# Side-chain swaps in a minibinder against an alphaproteobacterial toxin

The target was a toxin from Alphaproteobacteria.

Target sequence: MKQLRISPAALADLDRIWDYTAANWGDDQAERYLRKIQKACDDISTRRNSGSSAEHVRAGYRKMPVGSHLLFFRLADDGVTELMRILHQSMDVPAHLPKPE

Starting binder sequence: DEEDEDLDIYNFYVFFVLNFAKKLIKNGSKGIPEKVKKQMKKEGLDSRDARFAIRLFKKKYPNPKKKERKAVREVLKGMKEYLKEAEAEEAAAQ

A model of the two together, with the target as the first chain:
């Protein structure tokens, strides 16, 4: 599925996750993990999985766990899913989300 | 805030192409344009994906080091060739 928008911050998150995983477990494991994240993104973009509410963090946001990370996303007005951040489950989530509109 | 990139419709597989290209540059690989085109085909990128990949790649290498310049140019060559081929295929399918 190709109807997912990815924020610049989420792209940077992917780069960091790749670099960390590759440094610790090698490129093959990094690709497997990132493919797992990609599958989770496909699931939310096709609405096969809607995640759970993250309203307590940001109005309109939803979350979905994948591996050791949480995908934070929203449904835009045009119906396209927007991936906003990919944060490690131990992070202080409110400090890392974009400012409200 | 100029650093905010537009949220684009994005084939997630573009990310894998960008990381593959980064490794080719780091390793000083030979045959870069063909390897990049093969990877883009493997990941199933259409013309919109290829344009996005080119834009993101240019942002990652806006001022390449002298040692990387040839490899960066060769990646762009492969991506642009793939884009032209994808556009031609898509036009023919209409």
């Amino acid at each position: 599925m190709k109807q997912l928008r990815i924020s610049p911050a989420a792209l940077a998150d992917l780069d960091r996750i790749w670099d960390y995983t590759a440094a610790n477990w090698g490129d093959d494991q990094a690709e497997r993990y990132l493919r797992k994240i990609q599958k989770a993104c496909d699931d939310i973009s096709t609405r096969r999985n809607s995640g759970s509410s993250a309203e307590h963090v940001r109005a309109g946001y939803r979350k979905m766990p994948v591996g050791s990370h949480l995908l934070f996303f929203r449904l835009a007005d045009d119906g396209v899913t927007e991936l906003m951040r990919i944060l490690h489950q131990s992070m202080d989530v409110p400090a890392h989300l974009p400012k409200p509109e | 805030d100029e650093e905010d990139e537009d949220l684009d419709i994005y084939n997630f597989y573009v990310f894998f192409v960008l990381n593959f290209a980064k490794k080719l540059i780091k390793n000083g690989s030979k045959g870069i344009p063909e390897k990049v085109k093969k990877q883009m085909k493997k990941e199933g990128l259409d013309s919109r994906d290829a344009r996005f990949a080119i834009r993101l790649f240019k942002k990652k290498y806006p001022n390449p080091k002298k040692k990387e310049r040839k490899a960066v140019r060769e990646v762009l060559k492969g991506m642009k060739e793939y884009l032209k081929e994808a556009e031609a295929e898509e036009a023919a399918a209409q």

Every structure and every effect on binding described here was computed from a prediction of the interface, and none was measured.

## Trial 1: L7G

Applied to the starting binder, L7G was predicted to be neutral for binding the target. Binder L7 lay in a loop and only grazed the target stretch from R5 to P8, while glycine made no lasting contact there. The leucine apparently had little to contribute in this pose. The starting design remained the parent, the running best on which each new trial was built.

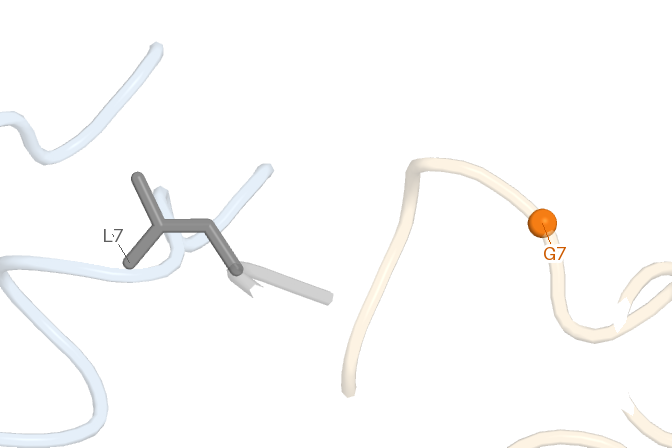
L7G, with the old binder laid onto the new pose, the old side chain in gray and the new residue in orange; target residues, blue in close-ups, are too distant to be drawn here. These views use one predicted model apiece and draw its polar contacts as dashes; a bond that most other predictions lack is treated as absent in the text.

## Trial 2: Y10L

For Y10L against the target, the prediction was no effect. The binder's loop tyrosine had skimmed target K2 and L4, whereas leucine settled against target L11. Elsewhere, binder Y13 lost its hydrogen bond to target Q38, so a small hydrophobic gain may have been offset by a polar loss. The parent was kept.

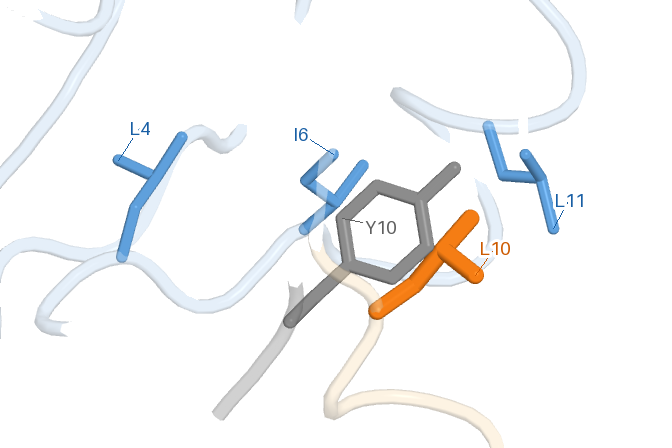
Y10L beside target L4, I6 and L11.

## Trial 3: Y10R and F15D

The predicted consequence of Y10R with F15D was weakened binding. In the parent, F15 on binder helix 2 rested against target L14, D15, W18 and L34. The variant could not be placed reliably, so its contacts were unknown. An aspartate would plausibly suit this patch poorly, bringing a negative charge among hydrophobic side chains and near target D15, but the arginine in the loop may also have contributed. Neither swap was kept.

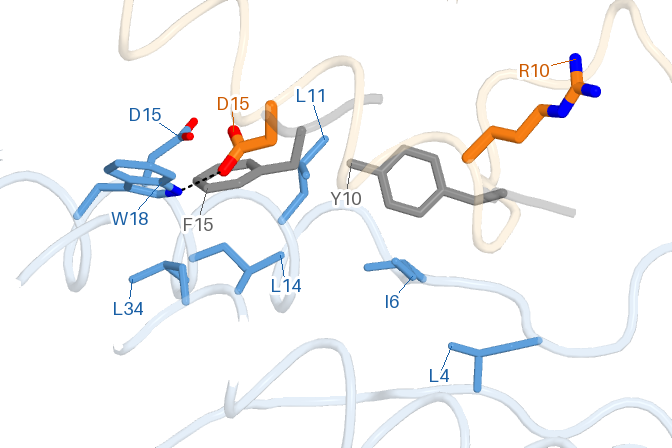
F15D and Y10R with target L4, I6, L11, L14, D15, W18 and L34.

## Trial 4: K23N

Predicted binding to the target after K23N was essentially unchanged. K23, on binder helix 2, had formed a salt bridge with target D27. The shorter, uncharged asparagine only brushed target W18 and D27. This suggested that the bridge added little, as is common when water competes for surface charges. The parent stayed as it was.

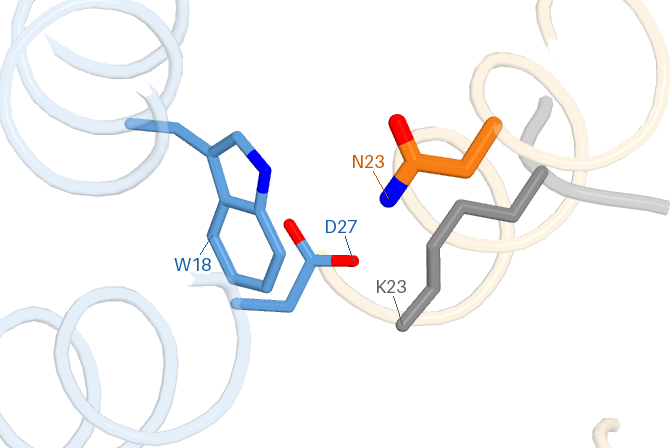
K23N near target W18 and D27.

## Trial 5: N11E

In this binder, N11E was predicted to be neutral for binding. The loop asparagine had no consistent partner, and glutamate reached target K2, though without forming a salt bridge. Meanwhile, binder Y13 lost both its hydrogen bond and its packing with target Q38. The changes may have cancelled out, and the swap was set aside.

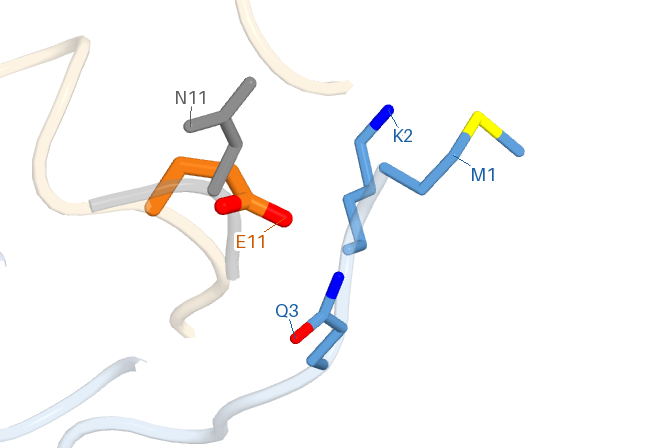
N11E alongside target M1, K2 and Q3.

## Trial 6: Y10M

Y10M had no appreciable computed effect on binding the target. Like leucine before it, methionine exchanged the tyrosine's faint contacts with target K2 and L4 for packing against target L11. Two hydrophobic replacements had now given the same result, suggesting that reaching L11 from this loop position was worth little. The parent was retained.

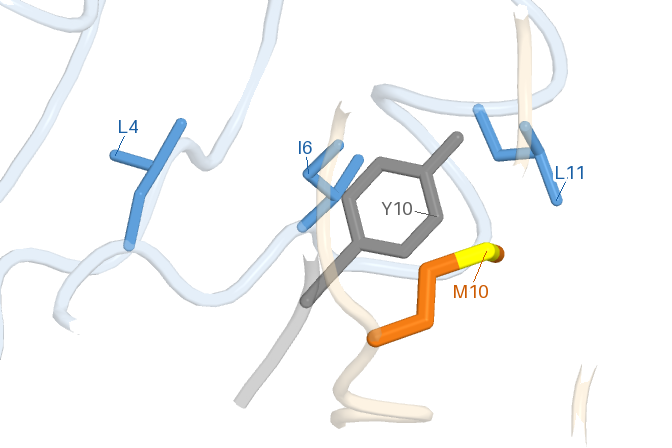
Y10M with target L4, I6 and L11.

## Trial 7: D8W and Y13N

The modelled consequence of D8W with Y13N was greatly strengthened binding. Binder D8 had made only glancing contact with target L4, R5 and I6. Tryptophan at this loop position spread across target R5, I6, S7, P8, E82 and M84, a surface formed largely by strands. On binder helix 2, N13 kept the hydrogen bond to target Q38 but gave up the tyrosine's packing.

The pose also shifted. Binder I9 gained a backbone-to-backbone hydrogen bond with target I6, and binder Y10 came to rest on target R5. A reasonable inference is that the broad indole ring anchored the loop along the target strand, although neither swap was tested alone. This variant became the parent.

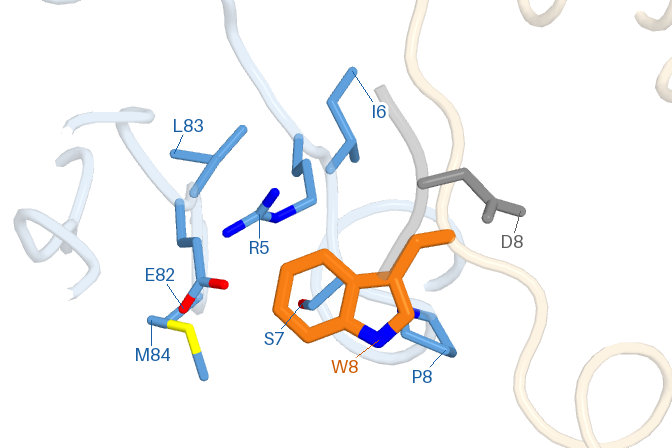
D8W among target R5, I6, S7, P8, E82 and M84.

## Trial 8: N13F and F15L

After N13F and F15L, binding to the target was expected to be about the same. On binder helix 2, F13 replaced the hydrogen bond to target Q38 with packing. Binder L15 still met target L11 and L14 but no longer reached D15, W18 or L34. New salt bridges, from binder K22 to target D15 and from binder K26 to target D27, may have compensated. A smaller hydrophobic residue thus seemed tolerable at position 15 in this combination, but the parent did not change.

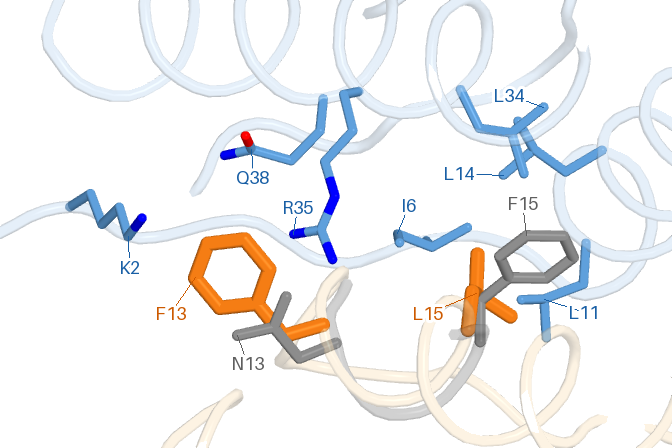
F15L and N13F with target residues including L11, L14, L34, R35 and Q38.

## Trial 9: I9V

Applied to the parent, I9V was predicted to be detrimental to binding. The backbone hydrogen bond to target I6 survived, but this binder loop residue now leaned on target L11 instead of I6. Valine is one carbon smaller than isoleucine, and that carbon may have helped reinforce the backbone pairing with close hydrophobic packing. Isoleucine was retained.

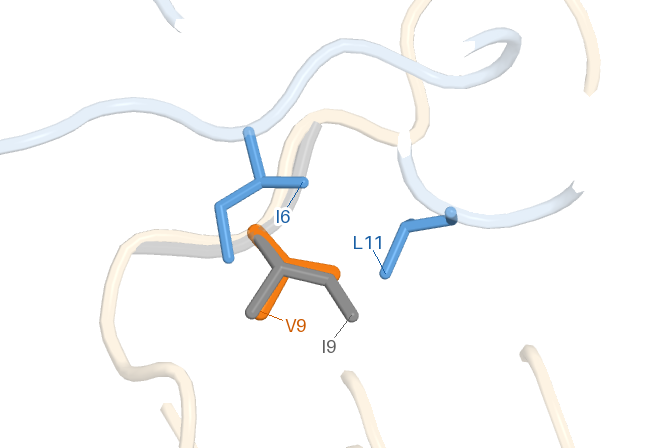
I9V next to target I6 and L11.

## Trial 10: F12Q and F16Q

For F12Q with F16Q, the prediction against the target was strongly unfavorable. Both rings projected from binder helix 2. F12 sat among target I6, L14, I37, Q38 and C41, while F16 lay along target E31, L34, R35 and Q38. With two glutamines, no dependable arrangement of the complex emerged. Flexible polar amides probably could not replace the rings' nonpolar surface, though the cost of each swap could not be separated. Both were discarded.

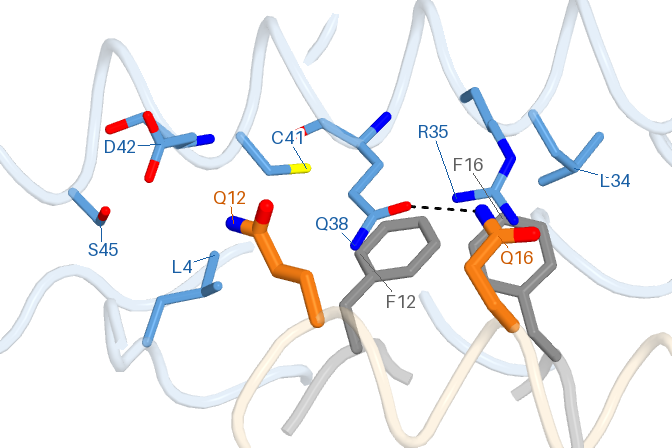
F12Q and F16Q with target residues including L34, R35, Q38 and C41.

## Trial 11: Y10T

The computed consequence of Y10T was strengthened binding. The binder's tyrosine had rested against target R5, whereas threonine only skimmed L4 and R5, so the contacts did not explain the gain. One possibility is that threonine, being beta-branched, favored an extended backbone next to the hydrogen bond between binder I9 and target I6. The neutral leucine and methionine swaps lacked that branching and had been tried before the bond appeared. Y10T was carried forward in the new parent.

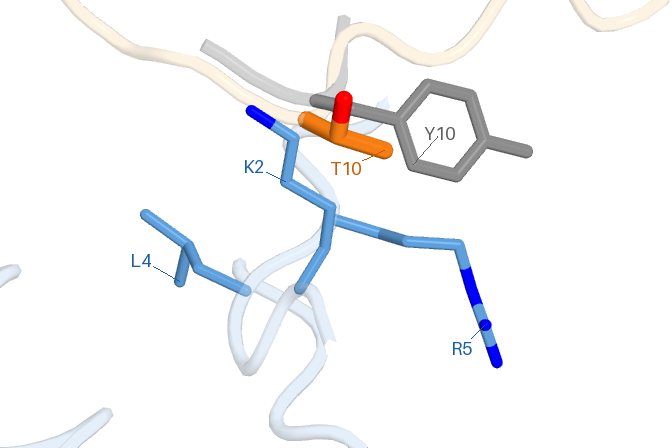
Y10T near target K2, L4 and R5.

## Trial 12: W8E and K23V

Predicted binding after W8E and K23V was sharply reduced. Glutamate in the binder loop kept contact with target R5 and I6 and formed a salt bridge with R5. However, it lost the tryptophan's coverage of target S7, P8 and M84 and placed a negative charge close to target E82.

Binder V23 touched target D27 without the old salt bridge, and binder K26 took over that pairing. Since losing the same bridge had been harmless with K23N, removal of the tryptophan was the likelier cause, though this trial did not isolate it. The parent was kept.

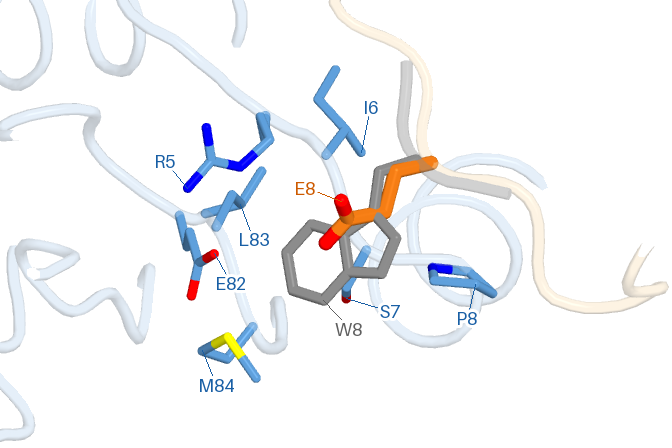
W8E among target R5, I6, S7, P8, E82 and M84.

## Trial 13: F12L and F15R

Applied together, F12L and F15R were predicted to be highly detrimental to binding. On binder helix 2, L12 held on to target I6 and Q38 but fell short of L14, I37 and C41. Binder R15 gained a salt bridge with target D15 while losing L11, W18 and L34.

Nearby contacts also rearranged. Binder K23 moved its salt bridge from target D27 to E31, binder K26 paired with D27, and binder N13 lost a hydrogen bond to target R35. The new charge pairs apparently could not make up for the thinner hydrophobic packing, and neither swap was adopted.

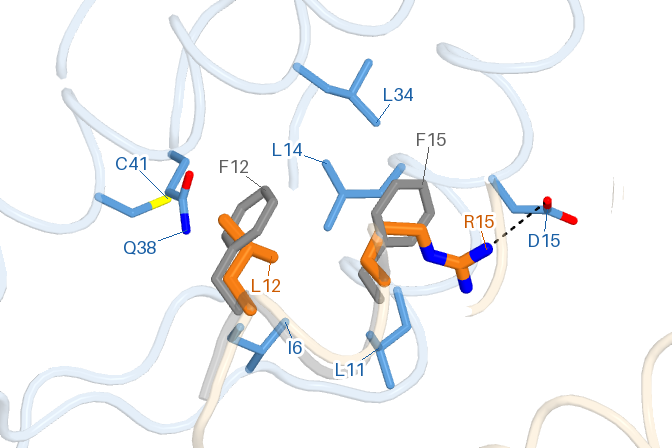
F12L and F15R with target I6, L11, L14, D15, L34, Q38 and C41.

## Trial 14: L7F and F12W

The computed verdict on L7F with F12W was strongly unfavorable. In the binder loop, F7 remained on the fringe, brushing target I6, P8 and L11. Binder W12 met the same target residues as the phenylalanine had, but the hydrogen bond from binder N13 to target R35 and the salt bridge from binder K23 to target D27 disappeared. The larger ring may have crowded its site and disturbed the helix, although the contacts did not establish this or exclude a role for F7. The parent stood.

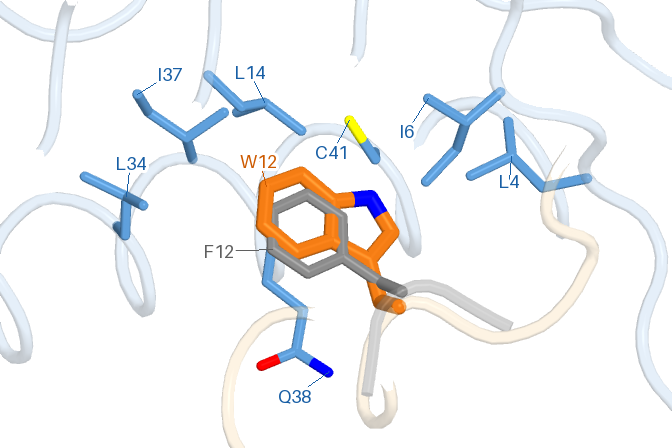
F12W among target residues including I6, L14, I37, Q38 and C41.

## Trial 15: K22A and D49L

The predicted consequence of K22A with D49L was greatly weakened binding. Alanine on binder helix 2 removed the salt bridge to target D19. Position 49, on binder helix 4, had no persistent target contact before or after the swap.

The losses extended further, as binder K60 lost its salt bridge to target D15, binder N13 its hydrogen bond to target R35, and binder F16 its contact with target E31. K22 may have helped align the binder on the target's acidic residues, but an indirect effect of D49L was also possible. Both swaps were dropped.

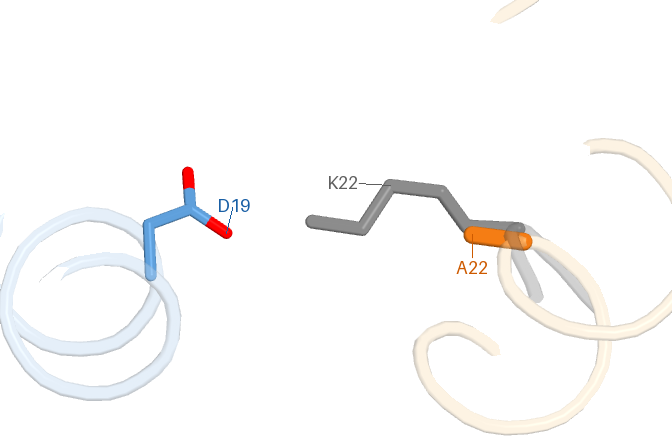
K22A opposite target D19.

## Trial 16: N13S and F52Q

Binding to the target after N13S and F52Q was predicted to improve. Serine on binder helix 2 kept the hydrogen bond to target Q38 but not the one to R35. Position 52, on binder helix 4, made no sustained contact with the target as either residue. The only contact gained was between binder L7 and target P8. These small changes did not clearly explain the result, and neither swap could be credited alone. Both entered the new parent.

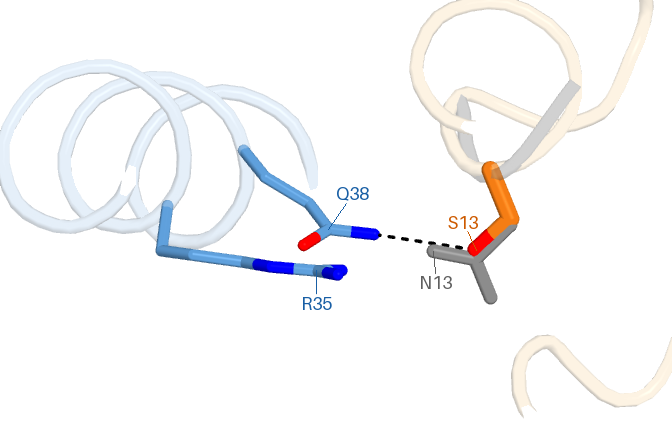
N13S beside target R35 and Q38.

## Trial 17: L7S and I9M

Applied to this parent, L7S and I9M were predicted to be neutral for binding. In the binder loop, S7 still touched target P8, and M9 preserved both the backbone hydrogen bond to target I6 and the packing against I6 and L11. Binder F15 lost its contact with target L11. Unlike valine, methionine kept its hold on I6, which may be why it was tolerated. The parent was unchanged.

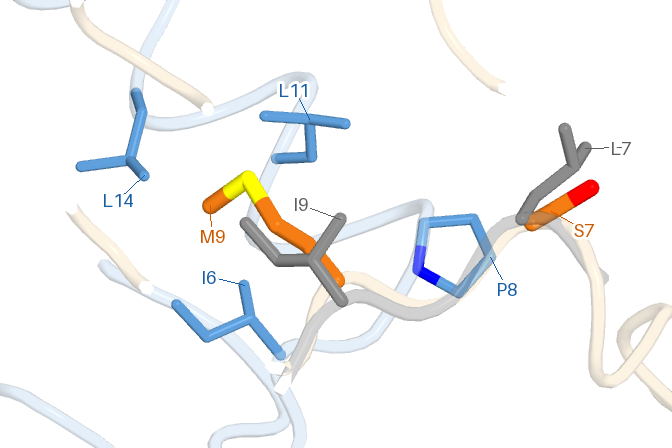
I9M and L7S with target I6, P8, L11 and L14.

## Trial 18: T10D and D49E

For T10D with D49E, the prediction against the target was unfavorable. In the binder loop, D10 leaned on target K2 in place of threonine's light contacts with K2, L4 and R5. On binder helix 4, D49 by now formed a salt bridge with target K2, and glutamate preserved it. The contacts offered no clear reason for the decline, though losing threonine's backbone preference would fit the earlier results at position 10. Neither swap was kept.

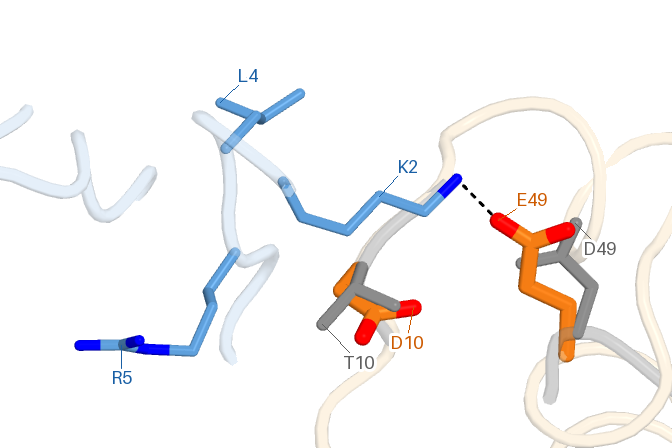
T10D and D49E near target K2, L4 and R5.

## The resulting design

The best design overall came from trial 16 and was predicted to bind far better than the start, with a confidently modelled interface. It differed from the starting binder by D8W, Y10T, Y13S (by way of asparagine) and F52Q.

Final binder sequence: DEEDEDLWITNFSVFFVLNFAKKLIKNGSKGIPEKVKKQMKKEGLDSRDARQAIRLFKKKYPNPKKKERKAVREVLKGMKEYLKEAEAEEAAAQ

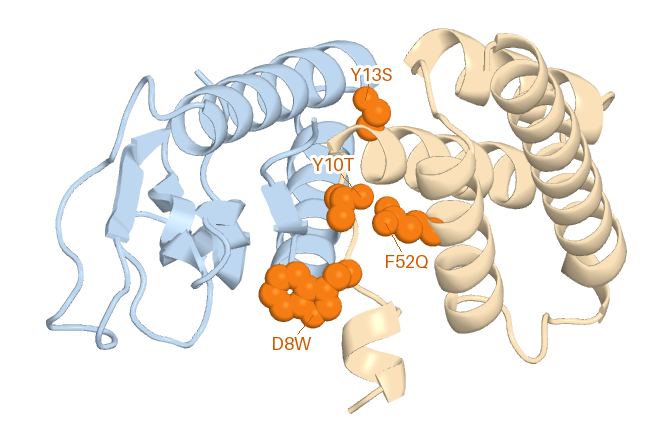
The whole final complex, with the target in pale blue, the binder in pale orange and the side chains that differ from the start as orange spheres.

## What this target wants from a binder

The predictions favored a binder loop lying along the target's L4 to I6 strand. The preferred loop had a broad aromatic residue, W8, covering target R5 to P8 as well as E82 and M84. Binder position 9 supplied a backbone hydrogen bond and a hydrophobic side chain able to reach target I6, either isoleucine or methionine. Threonine was preferred at position 10, while position 7 tolerated small residues.

On binder helix 2, the predictions favored phenylalanines at positions 12, 15 and 16, facing the helical target surface around L14, W18, L34 and I37. Leucine was tolerated at position 15 in one pairing. A small hydrogen-bonding residue suited position 13, opposite target Q38, although that bond did not appear essential.

Around this core, the favored design paired binder K22 with target D19, binder K60 with target D15, binder E43 with target R35, and binder D46 and D49 with target K2. The bridge from binder K23 to target D27 seemed dispensable.

The predictions argued against valine at binder position 9. They also disfavored variants with glutamate at 8, a charge at 10 or 15, a smaller or larger residue at 12, glutamine at 12 and 16, or alanine at 22, though all of those warnings came from paired swaps. Where a variant gained salt bridges but put a charge in place of an interface ring, predicted binding fell sharply.